Mutating a nanobody against a Pseudomonas colicin immunity protein

The target was a colicin immunity protein from Pseudomonas: MPESTNHLFAYVRKISDFRPDVTAIVLFNLKVEDDYRVYLEIRFKDYGKLQIEGDHLMLGLDEALESAKFEYGILPIDWRVMSEAEIQRIPFFVGGTSV

The starting nanobody, numbered sequentially along its chain, was: QVQLVESGGGLVQAGGSLRLSCAASGLVPLINSYAWFRRAPGKEREFVAAIRTIGGRTYYADSVKGRFTISRDHAKNTVSLQMNSLRPEDTAVYYCAASREGPRNVDEVEPIMEYWGQGTRVTVSA

Co-folded model of the target and the binder:
């Protein structure tokens, strides 16, 4: 993966009424052909144990950030860039992230 | 908005093969999973197979494992179901479905499906 792509992590600030088990969010930046960029939102029940609640594709970063703020109260300060080691630990579809 | 159109259904003898296709249009880059379901006359719809668009992981109902193969063609925005060793009990209307969500296991596939095709009929004669 080129170093210019950002993958983001945040703990939720509030418990979602819709998804009450989610405690952390990863936004995984995927480049598709034709300059479309999509973000894979990975919702974690427990990030340390890599317990995933589910995942969802979104068309752009602005949509992803707005959704996270609305649903989980996540603010700009809460996001951090994921390390390369962290990225490599994402299960089952991390091997395809260099796609 | 995503639209799905199935094709390839027909009449086939038991033991034969058939290939179904599902063409996707609209907001295709948002699709995280595709699935095939089927409904036999007088029965509830049941899961057949699913594939994730990222990483390509596949899922199969026990009744079709080893006989059916789901696959995807990136360039044509299509998903296919290759059905081999067909049996009369495979007779059903087959539906293509898609979701922005990715299933974690077989049981999660149906609840997450957001878009559905109209179906294509498969009849397997004895």
């Amino acid at each position: 993966m080129p170093e210019s792509t950002n993958h983001l992590f945040a703990y939720v600030r509030k418990i979602s009424d819709f998804r009450p088990d989610v405690t952390a969010i990863v936004l995984f930046n995927l480049k598709v052909e034709d300059d479309y960029r999509v973000y894979l939102e990975i919702r974690f029940k427990d990030y340390g144990k890599l317990q995933i609640e589910g995942d969802h594709l979104m068309l752009g970063l602005d949509e992803a950030l707005e959704s996270a703020k609305f649903e989980y109260g996540i603010l700009p300060i809460d996001w951090r860039v994921m390390s390369e080691a962290e990225i490599q630990r994402i299960p089952f579809f991390v091997g395809g992230t260099s796609v | 908005q995503v639209q799905l159109v199935e094709s390839g259904g027909g009449l086939v003898q038991a033991g034969g093969s058939l290939r179904l296709s599902c063409a996707a249009s609209g907001l295709v880059p948002l699709i995280n999973s595709y699935a095939w379901f089927r409904r036999a006359p007088g029965k509830e719809r049941e899961f057949v197979a699913a594939i994730r668009t990222i990483g390509g992981r596949t899922y199969y109902a026990d009744s079709v494992k080893g006989r059916f193969t789901i696959s995807r063609d990136h360039a044509k925005n299509t998903v296919s179901l290759q059905m081999n060793s067909l049996r009369p009990e495979d007779t059903a209307v087959y539906y293509c479905a898609a979701s922005r969500e990715g299933p974690r296991n077989v049981d999660e596939v149906e609840p997450i499906m957001e878009y559905w095709g109209q179906g294509t009929r498969v009849t397997v004669s004895a």

Every structure here was predicted, and every effect on binding was judged by computer from the modelled interface rather than measured.

Round 1 tested L30D in the binder's CDR1, and predicted affinity was lower. The leucine had rested against target L57, M58 and L59, a hydrophobic stretch of strand, whereas the aspartate could not be placed reliably. A charged group is costly to strip of water, which probably made it a poor partner for this surface. The starting design remained the current lead.

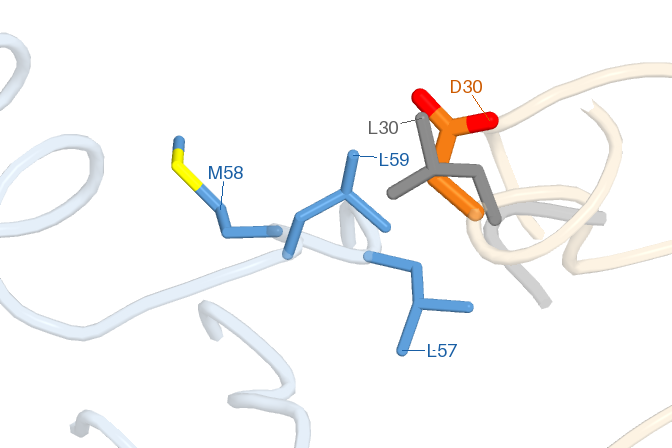
L30D is shown beside target L57, M58 and L59, with the old side chain in gray, the new one in orange and target residues in blue. Dashes in these pictures mark polar contacts in a single prediction; the description keeps to bonds found in a majority of the models.

Round 2 introduced P103V in CDR3, and computed binding went up sharply. Neither proline nor valine made a lasting contact with the target. Elsewhere, binder R104 was no longer near the like charge of target K45, and binder R52 lost its contact with target F93. Replacing proline may have let the loop settle differently and eased a repulsion, but the contacts do not clearly explain so large a gain. P103V was carried forward into the current lead.

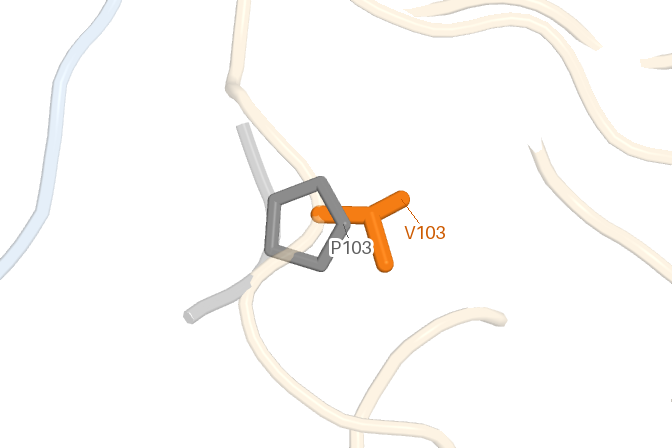
P103V is shown with no target residue near enough to draw.

In round 3, L30I left predicted affinity about the same. The binder's leucine had touched target L57, M58 and L59, while isoleucine reached only L59. Together with round 1, this suggested that hydrophobic character mattered more here than exact shape. The leucine was kept.

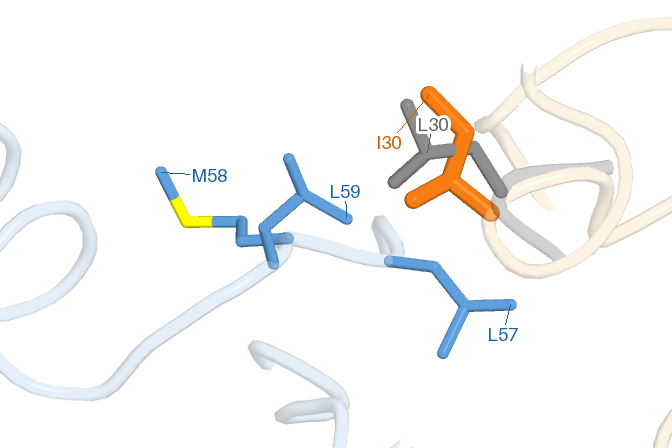
L30I is shown beside target L57, M58 and L59.

Round 4 made the CDR2 mutation R52D, and computed binding fell steeply. The arginine had formed a salt bridge with target D55 and lain against target V94 and G95. The aspartate had no well-defined position. Reversing the charge removed the attraction to D55 and probably replaced it with repulsion, and the mutation was discarded.

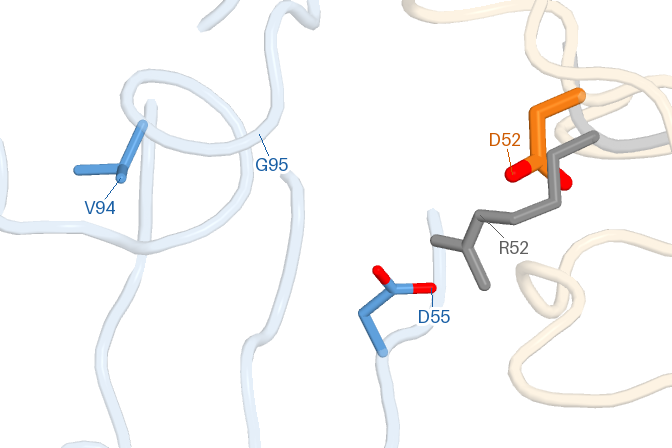
R52D is shown with target D55, V94 and G95.

With R52Q in round 5, predicted affinity was far lower than that of the current lead. Glutamine only grazed target D55, and a new hydrogen bond from the backbone of binder G102 to D55 did not make up for the missing salt bridge. Since a neutral replacement also fared badly, the positive charge and reach of arginine appeared valuable in themselves. R52 stayed.

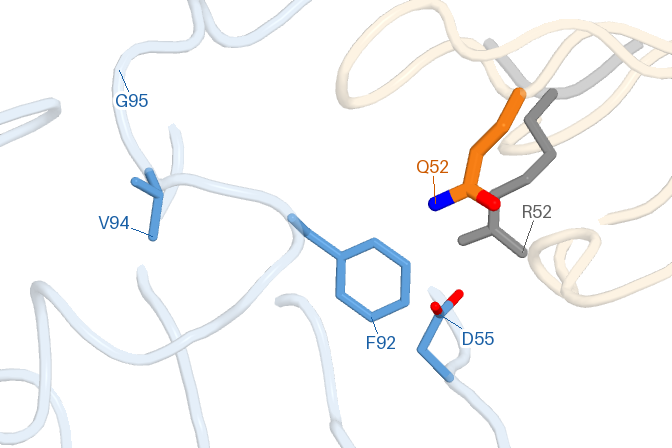
R52Q is shown with target D55, F92, V94 and G95.

Round 6 tested R100E in CDR3, and computed binding was essentially unchanged. In the current lead, the arginine lay against target H56, hydrogen bonded to the backbone of target L57 and formed a salt bridge with target E63. Glutamate lost that bridge, but it kept the H56 contact, added a hydrogen bond there and preserved the main-chain pairing with L57. The salt bridge therefore seemed dispensable. With nothing gained, the mutation was set aside.

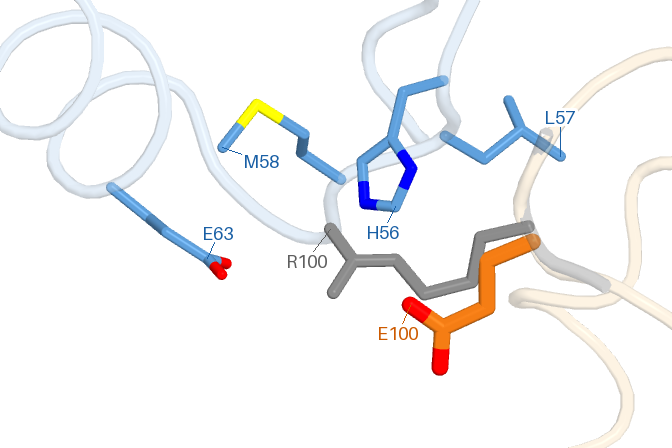
R100E is shown with target H56, L57, M58 and E63.

R100I, in round 7, made little difference to predicted affinity. Isoleucine could not pair with target E63, yet it still touched target H56 and retained the main-chain hydrogen bond with target L57. That bond needs no particular side-chain chemistry, which may explain why basic, acidic and hydrophobic residues all served. The current lead was unchanged.

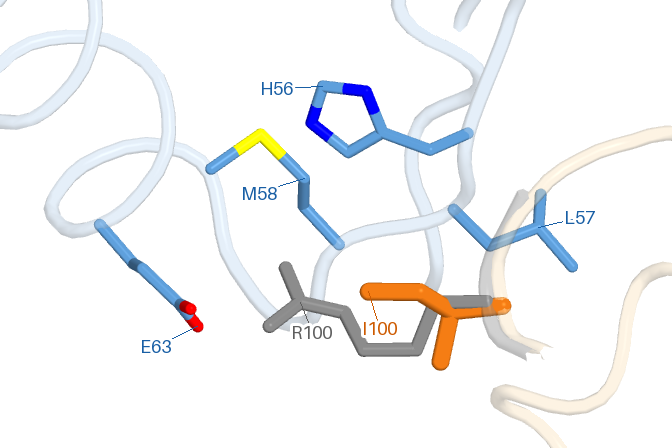
R100I is shown with target H56, L57, M58 and E63.

Round 8 brought I54Y in CDR2, and computed binding held roughly level. The isoleucine had sat against target L40 and L57. Tyrosine kept L57 and exchanged L40 for the target's L30, while binder E101 lost its packing against target H56. This leucine-rich patch apparently accommodated a ring without rewarding it, and I54 was retained.

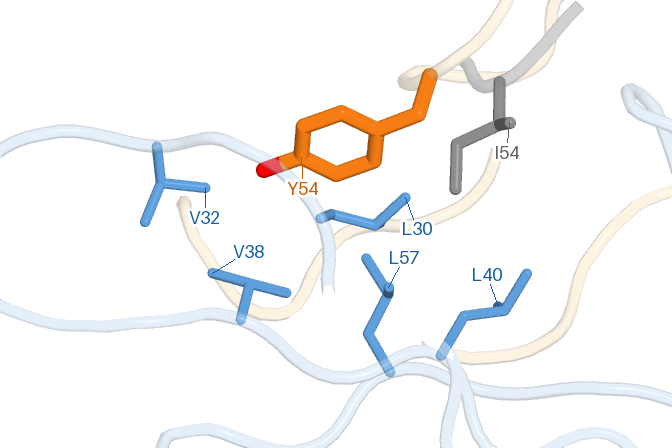
I54Y is shown with target L30, V32, V38, L40 and L57.

In round 9, the CDR1 mutation N32W gave a far lower predicted affinity. Asparagine had hydrogen bonded to target D55 and touched target L57. Tryptophan also hydrogen bonded to D55 and spread across target L40, D55, L57 and F93, while binder I54 gained a contact with target V32. These contacts do not account for the loss, although the bulky ring may have been hard to fit where a small amide had sat. The asparagine was kept.

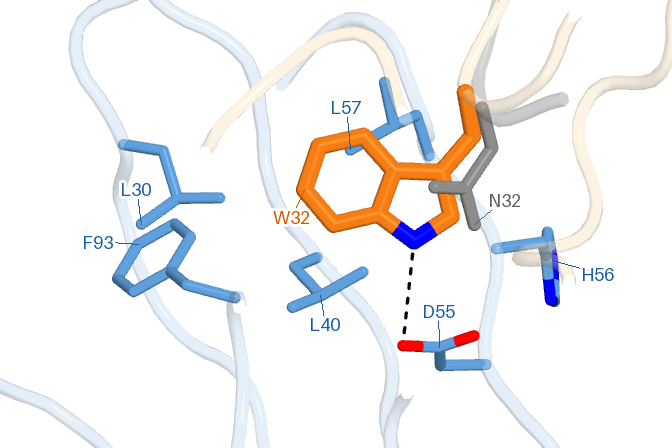
N32W is shown with target L30, L40, D55, H56, L57 and F93.

Round 10 tested E101G in CDR3, and computed binding went down. The glutamate had formed salt bridges with target R19 and R43, besides lying against target H56 and hydrogen bonding to it. Glycine made only glancing contact with target D55 and H56, though the backbone of neighbouring binder G102 gained a hydrogen bond to D55. Losing the negative charge beside the target's arginines was the likely cost, and the mutation was dropped.

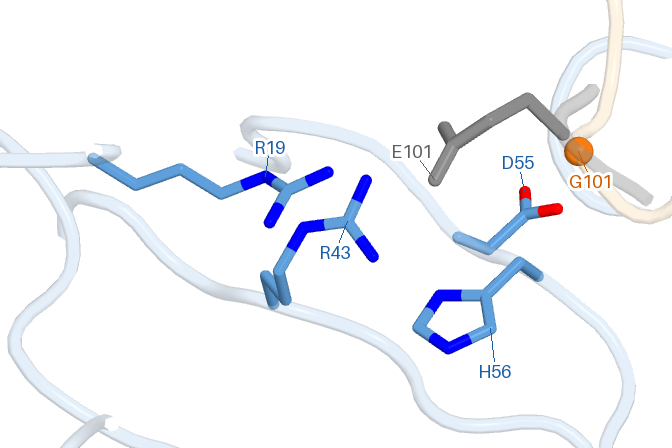
E101G is shown with target R19, R43, D55 and H56.

Round 11 placed P29L in CDR1, with no appreciable change in predicted affinity. Proline had leaned on target Y36, and leucine did the same. The longer side chain found no additional partner, which was consistent with the level result. The current lead kept its proline.

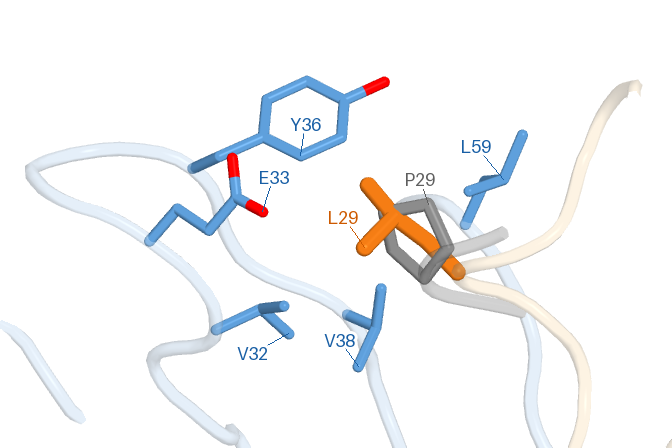
P29L is shown with target V32, E33, Y36, V38 and L59.

E101T followed in round 12, and computed binding dropped a long way. Threonine preserved a hydrogen bond to target H56 but lost the salt bridges with target R19 and R43. A short, neutral polar group thus seemed unable to stand in for the carboxylate, and E101 remained.

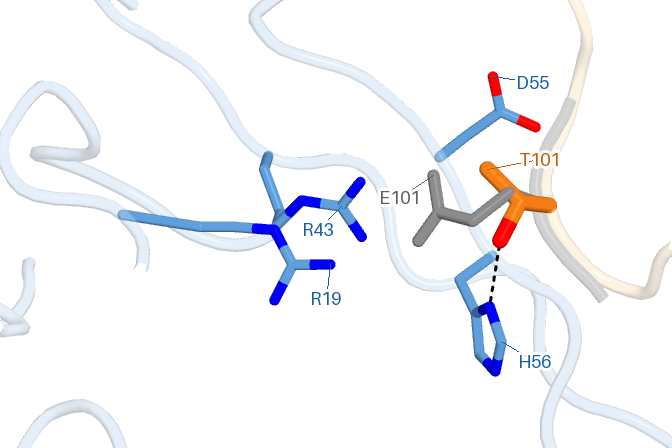
E101T is shown with target R19, R43, D55 and H56.

After R100K in round 13, predicted affinity stayed close to that of the current lead. Lysine gave up the arginine's contacts with target H56 and E63, leaving only the main-chain hydrogen bond with target L57. Every residue tried here shared that bond, strengthening the inference that this position contributed mainly through its backbone. The mutation was not adopted.

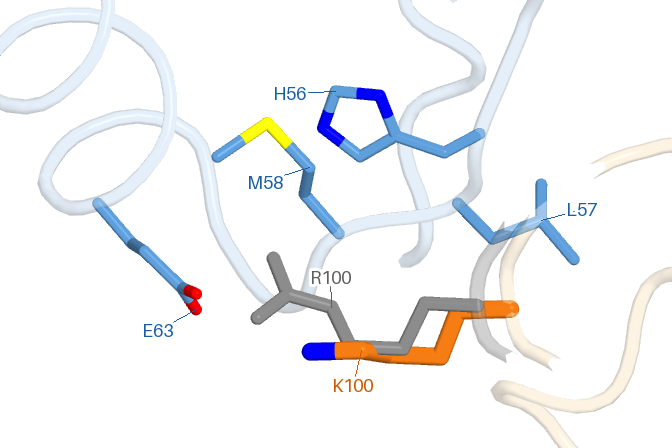
R100K is shown with target H56, L57, M58 and E63.

Round 14 introduced G102K in CDR3, and predicted affinity was much lower. The glycine had formed a main-chain hydrogen bond with the backbone of target D55, whereas the position of the lysine was uncertain. Glycine can approach a strand closely and adopt backbone angles unfavorable to other residues, and either property may have been needed here. G102 was retained.

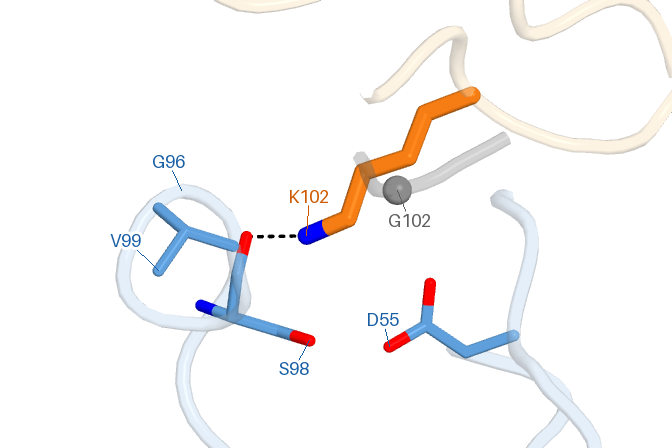
G102K is shown with target D55, G96, S98 and V99.

In round 15, E101L sent computed binding sharply down. Leucine still lay against target H56, but it offered neither the hydrogen bond to that residue nor the salt bridges with target R19 and R43. All three replacements of E101 removed the charge and did worse, pointing to charge pairing as the common cause. Glycine perhaps suffered least because it let the backbone adjust. The glutamate stayed in place.

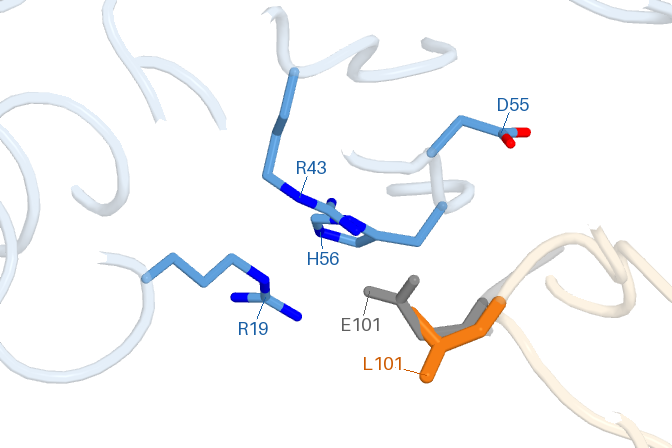
E101L is shown with target R19, R43, D55 and H56.

Round 16 tested P29V, and predicted affinity was higher. Where proline had touched only target Y36, valine nestled against target V32, Y36 and V38. Leucine had made no such gain, so the compact, beta-branched shape of valine probably fitted this hydrophobic patch better. P29V joined the current lead.

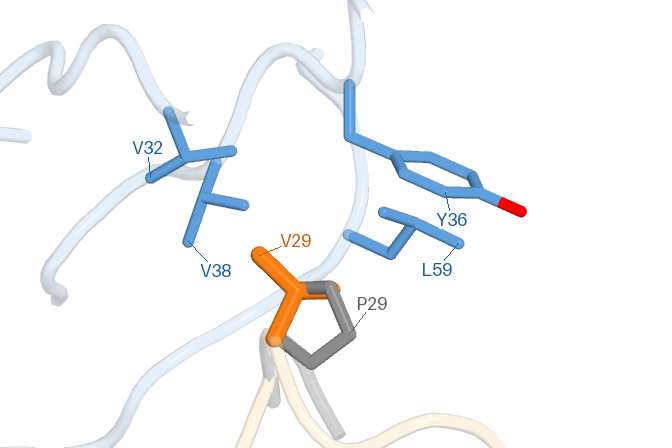
P29V is shown with target V32, Y36, V38 and L59.

The best design overall was P29V+P103V. Its predicted affinity was far higher than that of the starting nanobody, and its interface was modelled with moderate confidence.

Its sequence was: QVQLVESGGGLVQAGGSLRLSCAASGLVVLINSYAWFRRAPGKEREFVAAIRTIGGRTYYADSVKGRFTISRDHAKNTVSLQMNSLRPEDTAVYYCAASREGVRNVDEVEPIMEYWGQGTRVTVSA

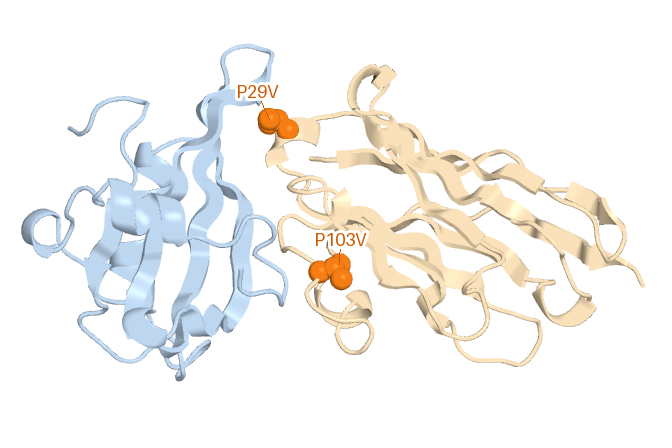
The whole final complex is shown with the target in pale blue, the binder in pale orange and the side chains of P29V+P103V as orange spheres.

Taken together, the predictions favored a binder that paired its CDR3 backbone with the target strand at D55 and L57 and matched the charges nearby. On the binder, this meant arginine at 52 for target D55, glutamate at 101 for target R19 and R43, and glycine at 102. Position 100 accepted varied side chains while its backbone bond persisted. Valine was strongly preferred to proline at 103, despite making no stable contact of its own.

Beside these polar contacts, the predictions favored hydrophobic binder residues: valine at 29 for target V32, Y36 and V38, leucine or isoleucine at 30 near target L59, and isoleucine or tyrosine at 54 near target L57. The small, polar asparagine suited position 32. The changes to avoid, on this computed evidence, were removing the charge at 52 or 101, placing aspartate at 30, and introducing a large side chain such as tryptophan at 32 or lysine at 102.